# Design review: an antibody Fv against DNA damage-inducible protein I

The binder covers a largely helical surface of DNA damage-inducible protein I, where the C-terminal helix runs alongside a loop and helix from earlier in the chain. One side of this surface is aliphatic and aromatic, and the other is rich in acidic side chains.

Target sequence: MRIELVISRTKQLPEGAVPALEKELITRLQNQYENCNLTIRRGSQDDLSIVGAADGDKKRIQSILQETWESADDWFYAY

Starting design: VH: QVQLVQSGAEVKKPGASVKVSCKAFGYNSRVWVIHWVRQAPGQGLEWVGWIAIIFGSANYAQKFQGRVTMTRDTSISTAYMELSRLRSDDTAVYYCARFRKRLKALDIWGQGTMVTVSS VL: DIQMTQSPSSVSASVGDRVTIACRASESISNMLNWYQQRPGKAPQLLIYAASNLQSGVPSRFSGSGSGTDFTLTINSLQPEDFATYYCQQKYDSPLTFGGGTKLEIK

Predicted complex (target, then binder):
Amino acid sequence: MRIELVISRTKQLPEGAVPALEKELITRLQNQYENCNLTIRRGSQDDLSIVGAADGDKKRIQSILQETWESADDWFYAY
Amino acid sequence: QVQLVQSGAEVKKPGASVKVSCKAFGYNSRVWVIHWVRQAPGQGLEWVGWIAIIFGSANYAQKFQGRVTMTRDTSISTAYMELSRLRSDDTAVYYCARFRKRLKALDIWGQGTMVTVSS
Amino acid sequence: DIQMTQSPSSVSASVGDRVTIACRASESISNMLNWYQQRPGKAPQLLIYAASNLQSGVPSRFSGSGSGTDFTLTINSLQPEDFATYYCQQKYDSPLTFGGGTKLEIK
Repeated sequence: MRIELVISRTKQLPEGAVPALEKELITRLQNQYENCNLTIRRGSQDDLSIVGAADGDKKRIQSILQETWESADDWFYAY
Repeated sequence: QVQLVQSGAEVKKPGASVKVSCKAFGYNSRVWVIHWVRQAPGQGLEWVGWIAIIFGSANYAQKFQGRVTMTRDTSISTAYMELSRLRSDDTAVYYCARFRKRLKALDIWGQGTMVTVSS
Repeated sequence: DIQMTQSPSSVSASVGDRVTIACRASESISNMLNWYQQRPGKAPQLLIYAASNLQSGVPSRFSGSGSGTDFTLTINSLQPEDFATYYCQQKYDSPLTFGGGTKLEIK
């Protein structure tokens, strides 16, 4: 299973945000999917690409992403 | 104690746009996720969407997709919701609310912003 | 989308009464159900989260129970300040959805 997350270059992000997100997301994904590869990059538009997943897994992966965003104060140290 | 303070009431004509602000104040005023919820007069609560403040990522209810934009300015601790191509049935009080991950709930709400769309 | 159904839509009760409000989800939401209180002209306030946990500052006369699809909010010994509309809300799946509300009138 391969997941690519693209974050628009037009969005300002705090320093260290992408590496921190990558570390947290791969941990959460690997808790549910043993053979999961994650790539996060900056690009022209926000995008999510999932290859090698069943339809039910795509919704679950999207939920994992949303929960990760919603819980950023647990894993993104900025203060 | 965190408080969310919203911009003042707006009166708009059909076809216009409105931008509501939601500013976080108070001791330990860290806000990571803001949800927007509206309430038409005499009606229940309707979810509009949410924005993750750090990453600027937003998710909108299908009903509002294409008409709503949620943004933020982290330098002034403020989230925004802009709704375009207003209709009379967009008349509502618009609330911002802080999402707390530990609770999985909206624990602090702004005072609400009345948006009236009248012909 | 997960639909949330509240019953009754309104209830009249006296001070000191015990009132129970029901909320039903269209599919299992585990315990991911919140209750909000909205007094007239005010913003909603979080009352109960994760089906049964009282938010800080909420009086102990409020309690929540249930899991899966059927949930209840109970007010023991109703007080005058409890006249409000009560909403359930699920956080199990996107989009977030609210119940239609239960208006509590005190007589």

All structures here are computed, and every effect on binding is a judgment drawn from those models rather than a measurement. Binder residues carry H: for the heavy chain or L: for the light chain, and residues without a prefix belong to the target. Numbering runs sequentially along each chain.

At the start, CDR-H2 surrounds Trp69 and its hydrophobic neighbors, while H:Val33, H:Phe99 and L:Lys91 converge on Glu70. Each trial is made on the parent, meaning the best design so far, and compared with it.

## Trial 1: arginine in place of L:Lys91

If you put arginine in place of L:Lys91, predicted binding goes down. The CDR-L3 lysine forms a salt bridge with Glu70, whereas the variant cannot be placed reliably on the target. Arginine keeps the charge, so the site may also depend on the reach and shape of the charged group.

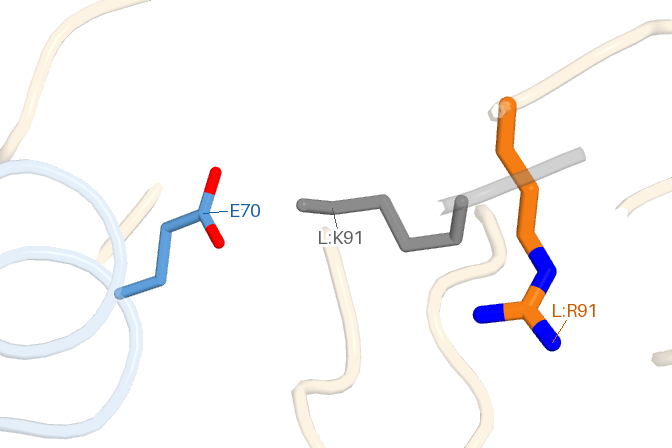
Arginine (orange) in place of L:Lys91 (gray), with the target's Glu70 (blue). Here and below, any dashes link polar atoms that lie close in one sampled model; some don't hold up in repeat predictions, and the text doesn't count them.

## Trial 2: alanine in place of L:Asp93

In silico, alanine in place of L:Asp93 should lower affinity. This CDR-L3 aspartate only grazes Lys59, and the alanine variant has no dependable bound structure. A loose electrostatic attraction may be lost, but so faint a contact explains little.

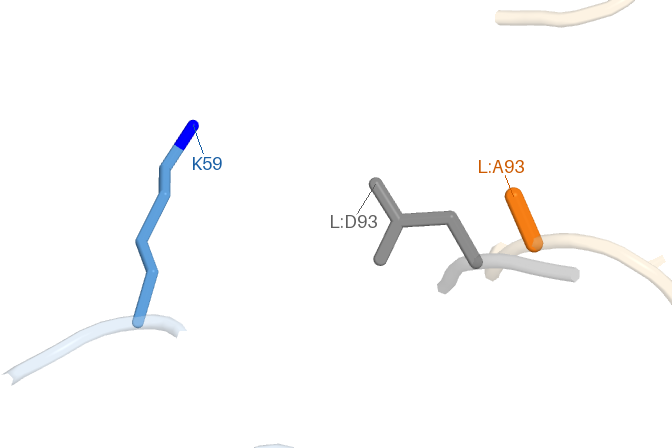
Alanine in place of L:Asp93, with Lys59.

## Trial 3: histidine in place of H:Val33

Our calculations indicate that histidine in place of H:Val33 disfavors complex formation. The valine, in CDR-H1, rests against Glu70. The variant's position is uncertain, but a larger, more polar ring plausibly crowds the side chains gathered around that glutamate.

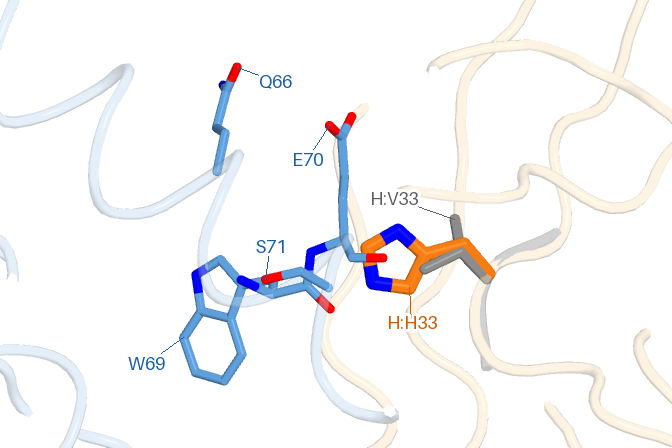
Histidine in place of H:Val33, laid onto the parent's pose, with Gln66, Trp69, Glu70 and Ser71.

## Trial 4: alanine in place of H:Trp32

The variant with alanine in place of H:Trp32 is predicted to bind better than the parent, and it becomes the new parent. The CDR-H1 tryptophan lies against Ala72 and Asp73. Alanine makes no lasting contact, while H:Arg30 now reaches Ala78. The indole may therefore cost more than its contacts return, perhaps by keeping the loop from settling.

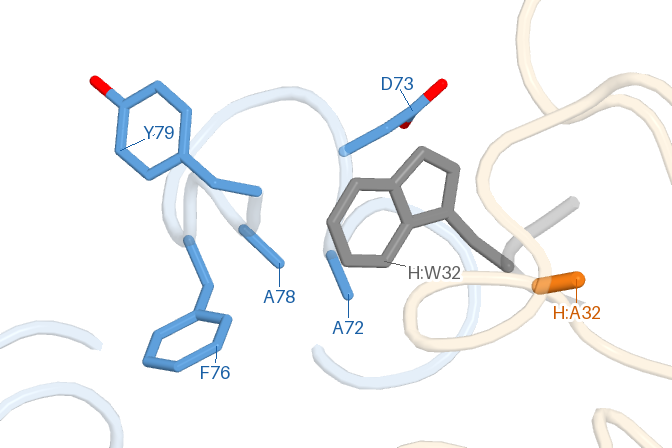
Alanine in place of H:Trp32, with Ala72, Asp73, Phe76 and Ala78.

## Trial 5: leucine in place of H:Phe55

With leucine in place of H:Phe55, predicted binding drops sharply. This CDR-H2 phenylalanine sits in a hydrophobic pocket formed by Ile7, Ala17, Leu21, Trp69 and Trp75, and leucine yields no trustworthy complex. Since leucine is also nonpolar, the pocket appears to need the size or flat face of a ring.

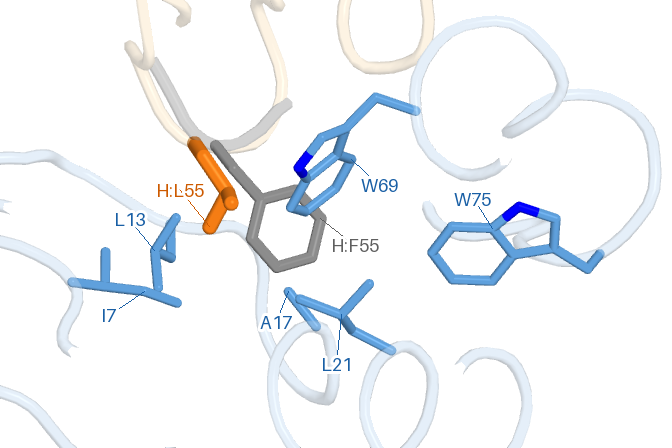
Leucine in place of H:Phe55, with Ile7, Ala17, Leu21, Trp69 and Trp75.

## Trial 6: tryptophan in place of H:Lys101

In silico, tryptophan in place of H:Lys101 should raise affinity greatly, and the replacement is carried forward. In the parent, this CDR-H3 lysine touches Glu70 and Ser71 but lacks the salt bridge to Asp74 seen at the start. Tryptophan keeps the parent's contacts, extends over Glu67 and Asp74, and hydrogen-bonds to Asp73 through its backbone.

Nearby, H:Val31 trades Ala72 for Phe76 and a backbone-to-backbone hydrogen bond with Asp73. H:Trp50 gains Glu70, and H:Arg30 leaves Ala78. Broad coverage of the helix seems to matter more here than a complementary charge.

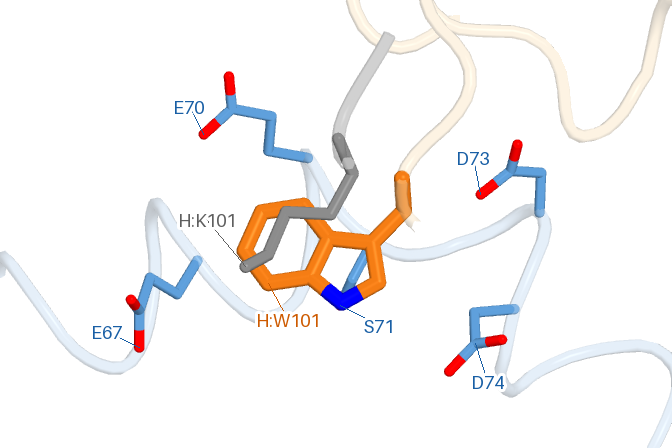
Tryptophan in place of H:Lys101, with Glu67, Glu70, Ser71, Asp73 and Asp74.

## Trial 7: isoleucine in place of H:Ser57, tyrosine in place of H:Trp101, leucine in place of L:Met32

Our calculations indicate that these replacements together disfavor complex formation. H:Ile57 meets Trp69 as the CDR-H2 serine does, and neither residue at L:32, in CDR-L1, holds a contact. H:Tyr101 keeps Glu70 and Ser71 and hydrogen-bonds to Glu67, but gives up Asp73 and Asp74. That narrower coverage is a plausible cause, though it is not tested separately.

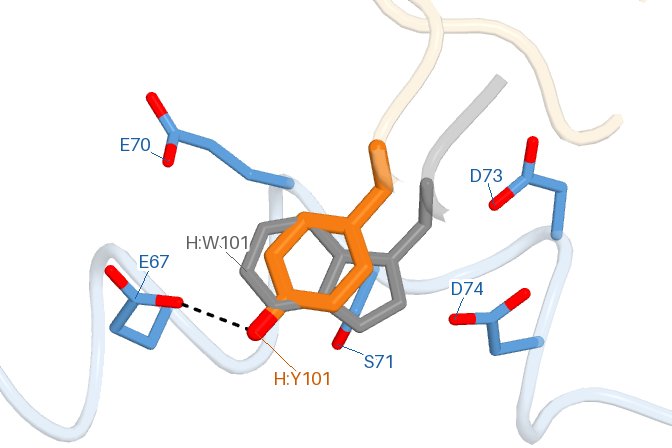
Tyrosine in place of H:Trp101, with Glu67, Glu70, Ser71, Asp73 and Asp74.

## Trial 8: valine in place of H:Ser57

The variant with valine in place of H:Ser57 is predicted to bind about as well as the parent, which stays unchanged. Both side chains lean on Trp69, and the extra nonpolar surface apparently adds little by itself.

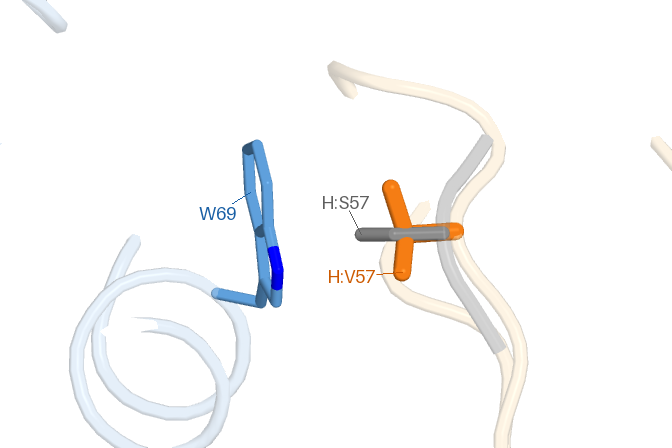
Valine in place of H:Ser57, with Trp69.

## Trial 9: tryptophan in place of H:Ala52

If you put tryptophan in place of H:Ala52, computed binding falls steeply. The CDR-H2 alanine sits directly against Trp69, and the variant finds no convincing fit. An indole probably cannot enter the space of a methyl group without pushing the target away.

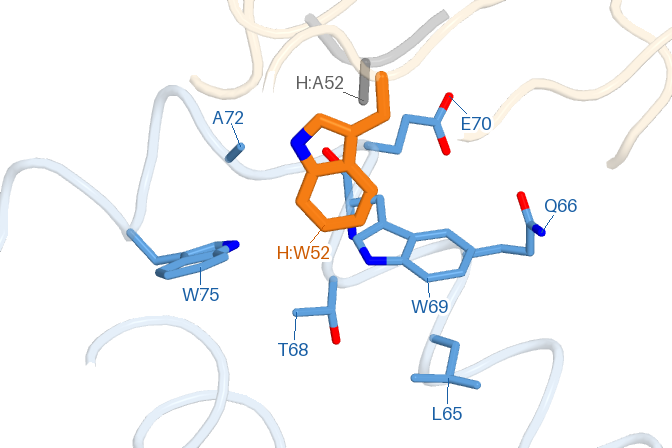
Tryptophan in place of H:Ala52, laid onto the parent's pose, with Gln66, Trp69, Glu70 and Trp75.

## Trial 10: phenylalanine in place of H:Arg30, glutamate in place of H:Phe55, asparagine in place of H:Phe99

In silico, this combination should lower affinity greatly. In the parent, H:Arg30 of CDR-H1 touches Pro14, H:Phe99 of CDR-H3 lies against Glu70, and H:Phe55 fills its pocket while its backbone bonds to Lys11. The variant's contacts cannot be assigned reliably. Burying a carboxylate in the pocket is probably costly, but any of the replacements could contribute.

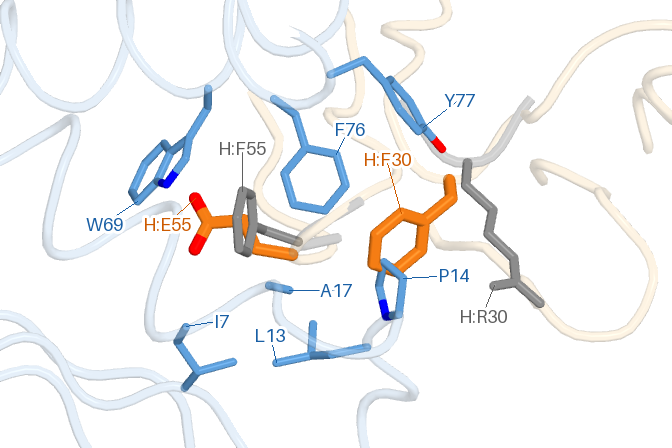
Glutamate in place of H:Phe55 and phenylalanine in place of H:Arg30, laid onto the parent's pose, with Ile7, Pro14, Ala17 and Trp69.

## Trial 11: leucine in place of H:Val33, tyrosine in place of H:Trp50, lysine in place of H:Trp101

Our calculations indicate that this set strongly disfavors complex formation. All the original residues touch Glu70, and H:Trp50 in CDR-H2 also covers Gln66 and Trp69. No well-defined complex emerges for the variant. Lysine reverses the favorable replacement of trial 6 and likely accounts for some of the loss, while the shares of leucine and tyrosine are unknown.

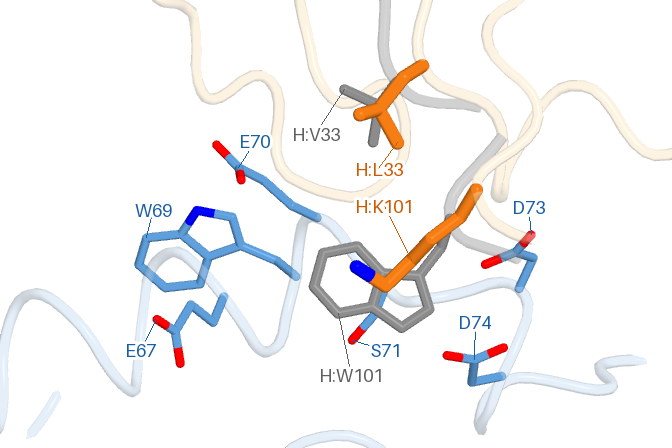
Lysine in place of H:Trp101 and leucine in place of H:Val33, with Glu67, Trp69, Glu70 and Asp74.

## Trial 12: arginine in place of H:Phe99

The variant with arginine in place of H:Phe99 is predicted to be a far worse binder than the parent. Arginine turns a packing contact with Glu70 into a salt bridge, but L:Lys91 loses its own bridge to that glutamate and H:Trp50 comes away from Trp69. Both H:Val31 and H:Ile54 gain Ala72. The new charge seems to compete for an acid that already has a partner.

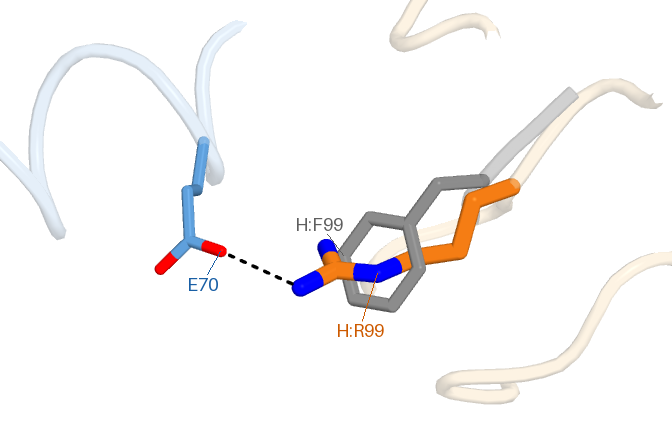
Arginine in place of H:Phe99, with Glu70.

## Trial 13: asparagine in place of L:Met32

With asparagine in place of L:Met32, predicted binding stays about level, and the parent is retained. Neither side chain engages the target consistently, which fits the outcome. A hydrogen bond appears between H:Asn59 and Gln66 without evident benefit.

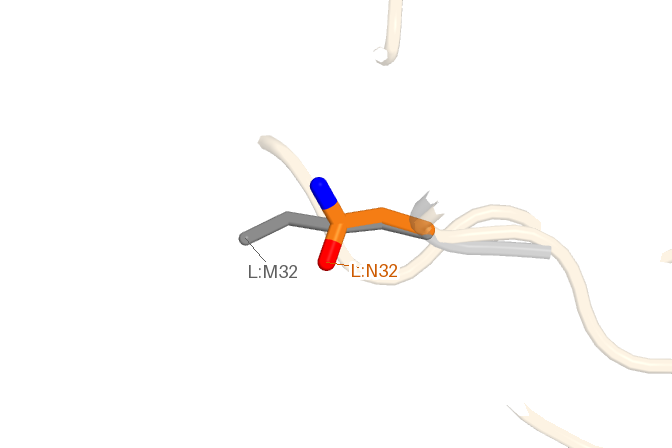
Asparagine in place of L:Met32, with no target residue close enough to draw.

## Trial 14: valine in place of H:Ala52, arginine in place of H:Phe55, tyrosine in place of H:Arg102

In silico, these replacements should weaken binding substantially. H:Ala52 and H:Phe55 both meet Trp69 in the parent, while H:Arg102 in CDR-H3 only brushes Asp74. The variant has no reliable placement. A charge in the hydrophobic pocket and added bulk beside Trp69 are both plausible causes, and this trial cannot separate them from each other or from the tyrosine.

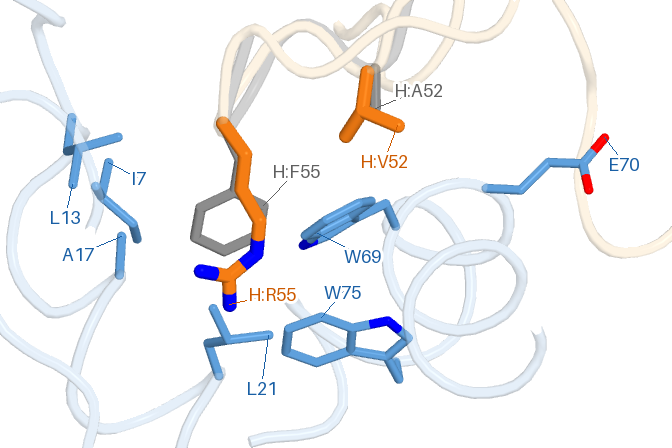
Arginine in place of H:Phe55 and valine in place of H:Ala52, laid onto the parent's pose, with Ile7, Leu21, Trp69 and Trp75.

## Trial 15: phenylalanine in place of H:Ile54

Our calculations indicate that phenylalanine in place of H:Ile54 disfavors complex formation. The CDR-H2 isoleucine contacts Pro14 and Phe76, and the ring adds Ala17, Ala72 and Trp75. H:Val31 also gains Ala72. However, H:Phe55 loses Ala17 and Trp75, and H:Trp50 loses Trp69, so the larger residue appears to win its contacts at its neighbors' expense.

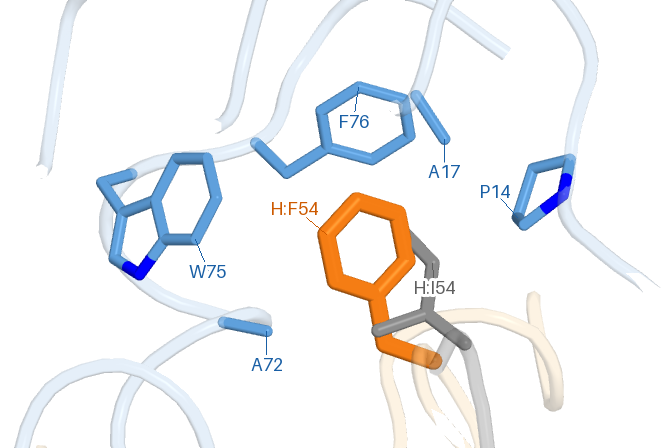
Phenylalanine in place of H:Ile54, with Pro14, Ala17, Ala72, Trp75 and Phe76.

## Trial 16: leucine in place of H:Ile54, valine in place of H:Ser57, asparagine in place of L:Met32

This variant is predicted to be a better binder than the parent, and all three replacements are carried forward. H:Leu54 keeps Pro14 and Phe76, H:Val57 keeps Trp69, and L:Asn32 still has no stable contact. Elsewhere, H:Phe55 loses Trp75 and H:Phe99 loses Glu70, so the contacts do not explain the gain. Valine and asparagine are each about neutral alone, which suggests either a better fit of leucine's branching or a joint effect.

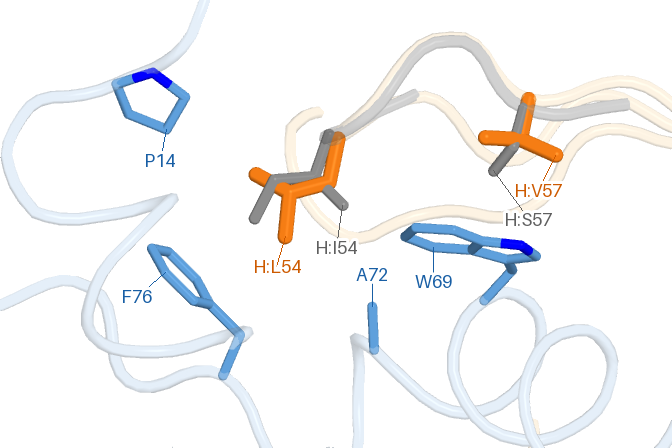
Leucine in place of H:Ile54 and valine in place of H:Ser57, with Pro14, Trp69, Ala72 and Phe76.

## Trial 17: phenylalanine in place of H:Val31, methionine in place of H:Val57, arginine in place of H:Trp101

If you make these replacements, predicted binding goes far down. H:Phe31 in CDR-H1 keeps Asp73 and Phe76 and adds Ala72, but loses the backbone bond to Asp73. H:Met57 still meets Trp69. H:Arg101 forms salt bridges with Asp73 and Asp74 and bonds to the Glu70 backbone, yet gives up Glu67 and its own backbone bond to Asp73.

Packing also shifts around H:Arg30, H:Trp50, H:Phe55 and H:Phe99. The lost backbone bonds may outweigh the new salt bridges, though no single replacement can be blamed.

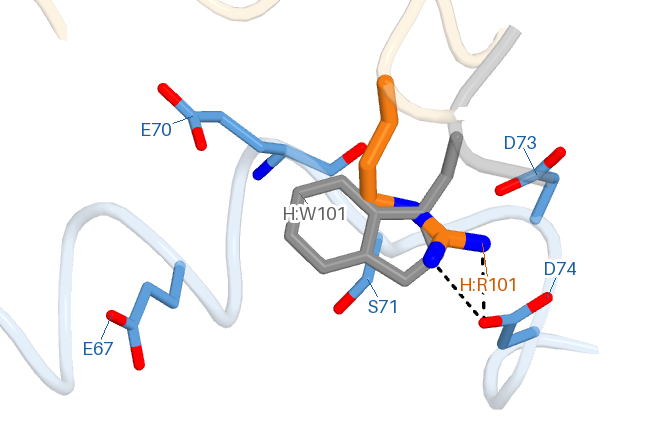
Arginine in place of H:Trp101, with Glu67, Glu70, Ser71, Asp73 and Asp74.

## Trial 18: tyrosine in place of H:Phe55

In silico, tyrosine in place of H:Phe55 should leave affinity about the same, so phenylalanine stays. Tyrosine keeps Ala17, Leu21 and Trp69, and adds Trp75 and a hydrogen bond to the Ala17 backbone. It loses Ile7, Leu13 and the bond to Lys11, while H:Trp50 leaves Trp69. With a ring still in the pocket, the gains and losses seem to balance.

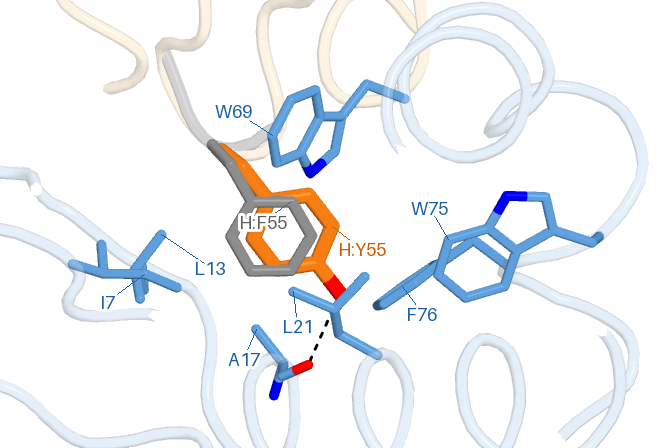
Tyrosine in place of H:Phe55, with Ile7, Leu13, Ala17, Leu21, Trp69 and Trp75.

## The resulting design

The best design is that of trial 16, with a confidently modelled interface and far better predicted binding than the start. Its changed residues are H:Ala32, H:Leu54, H:Val57, H:Trp101 and L:Asn32.

Final design: VH: QVQLVQSGAEVKKPGASVKVSCKAFGYNSRVAVIHWVRQAPGQGLEWVGWIAILFGVANYAQKFQGRVTMTRDTSISTAYMELSRLRSDDTAVYYCARFRWRLKALDIWGQGTMVTVSS VL: DIQMTQSPSSVSASVGDRVTIACRASESISNNLNWYQQRPGKAPQLLIYAASNLQSGVPSRFSGSGSGTDFTLTINSLQPEDFATYYCQQKYDSPLTFGGGTKLEIK

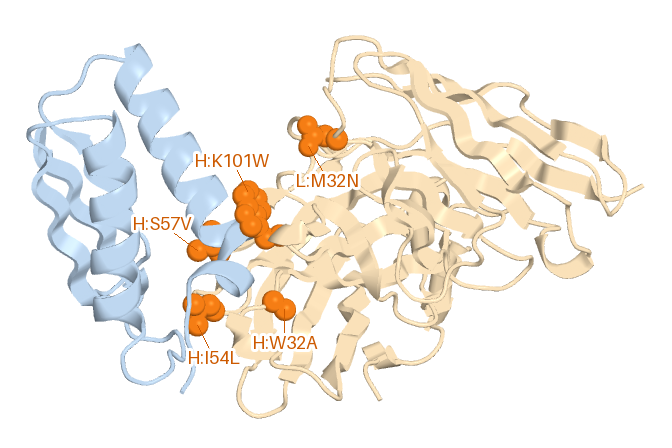
The whole final complex, with the target pale blue, the binder pale orange and the side chains that differ from the start as orange spheres.

## What this target wants from a binder

On the hydrophobic side, the predictions favor phenylalanine or tyrosine at H:55, seated against Ala17, Leu21 and Trp69. Its neighbors do best when they leave it room, with alanine at H:52 and a medium aliphatic residue at H:54 against Pro14 and Phe76. H:57 accepts serine or valine.

On the acidic side, they favor tryptophan at H:101, a small residue at H:32, and backbone hydrogen bonds from H:31 and H:101 to Asp73. Glu70 is best served by lysine at L:91, with H:Val33, H:Trp50 and H:Phe99 retained. L:Asp93 is also worth keeping, although the reason is unclear.

The predictions argue against removing the ring at H:55, putting bulky rings at H:33, H:52 or H:54, and swapping the aromatics at H:99 or H:101 for positive charges merely because acids lie nearby. On this target, a new contact has to be weighed against the ones it displaces.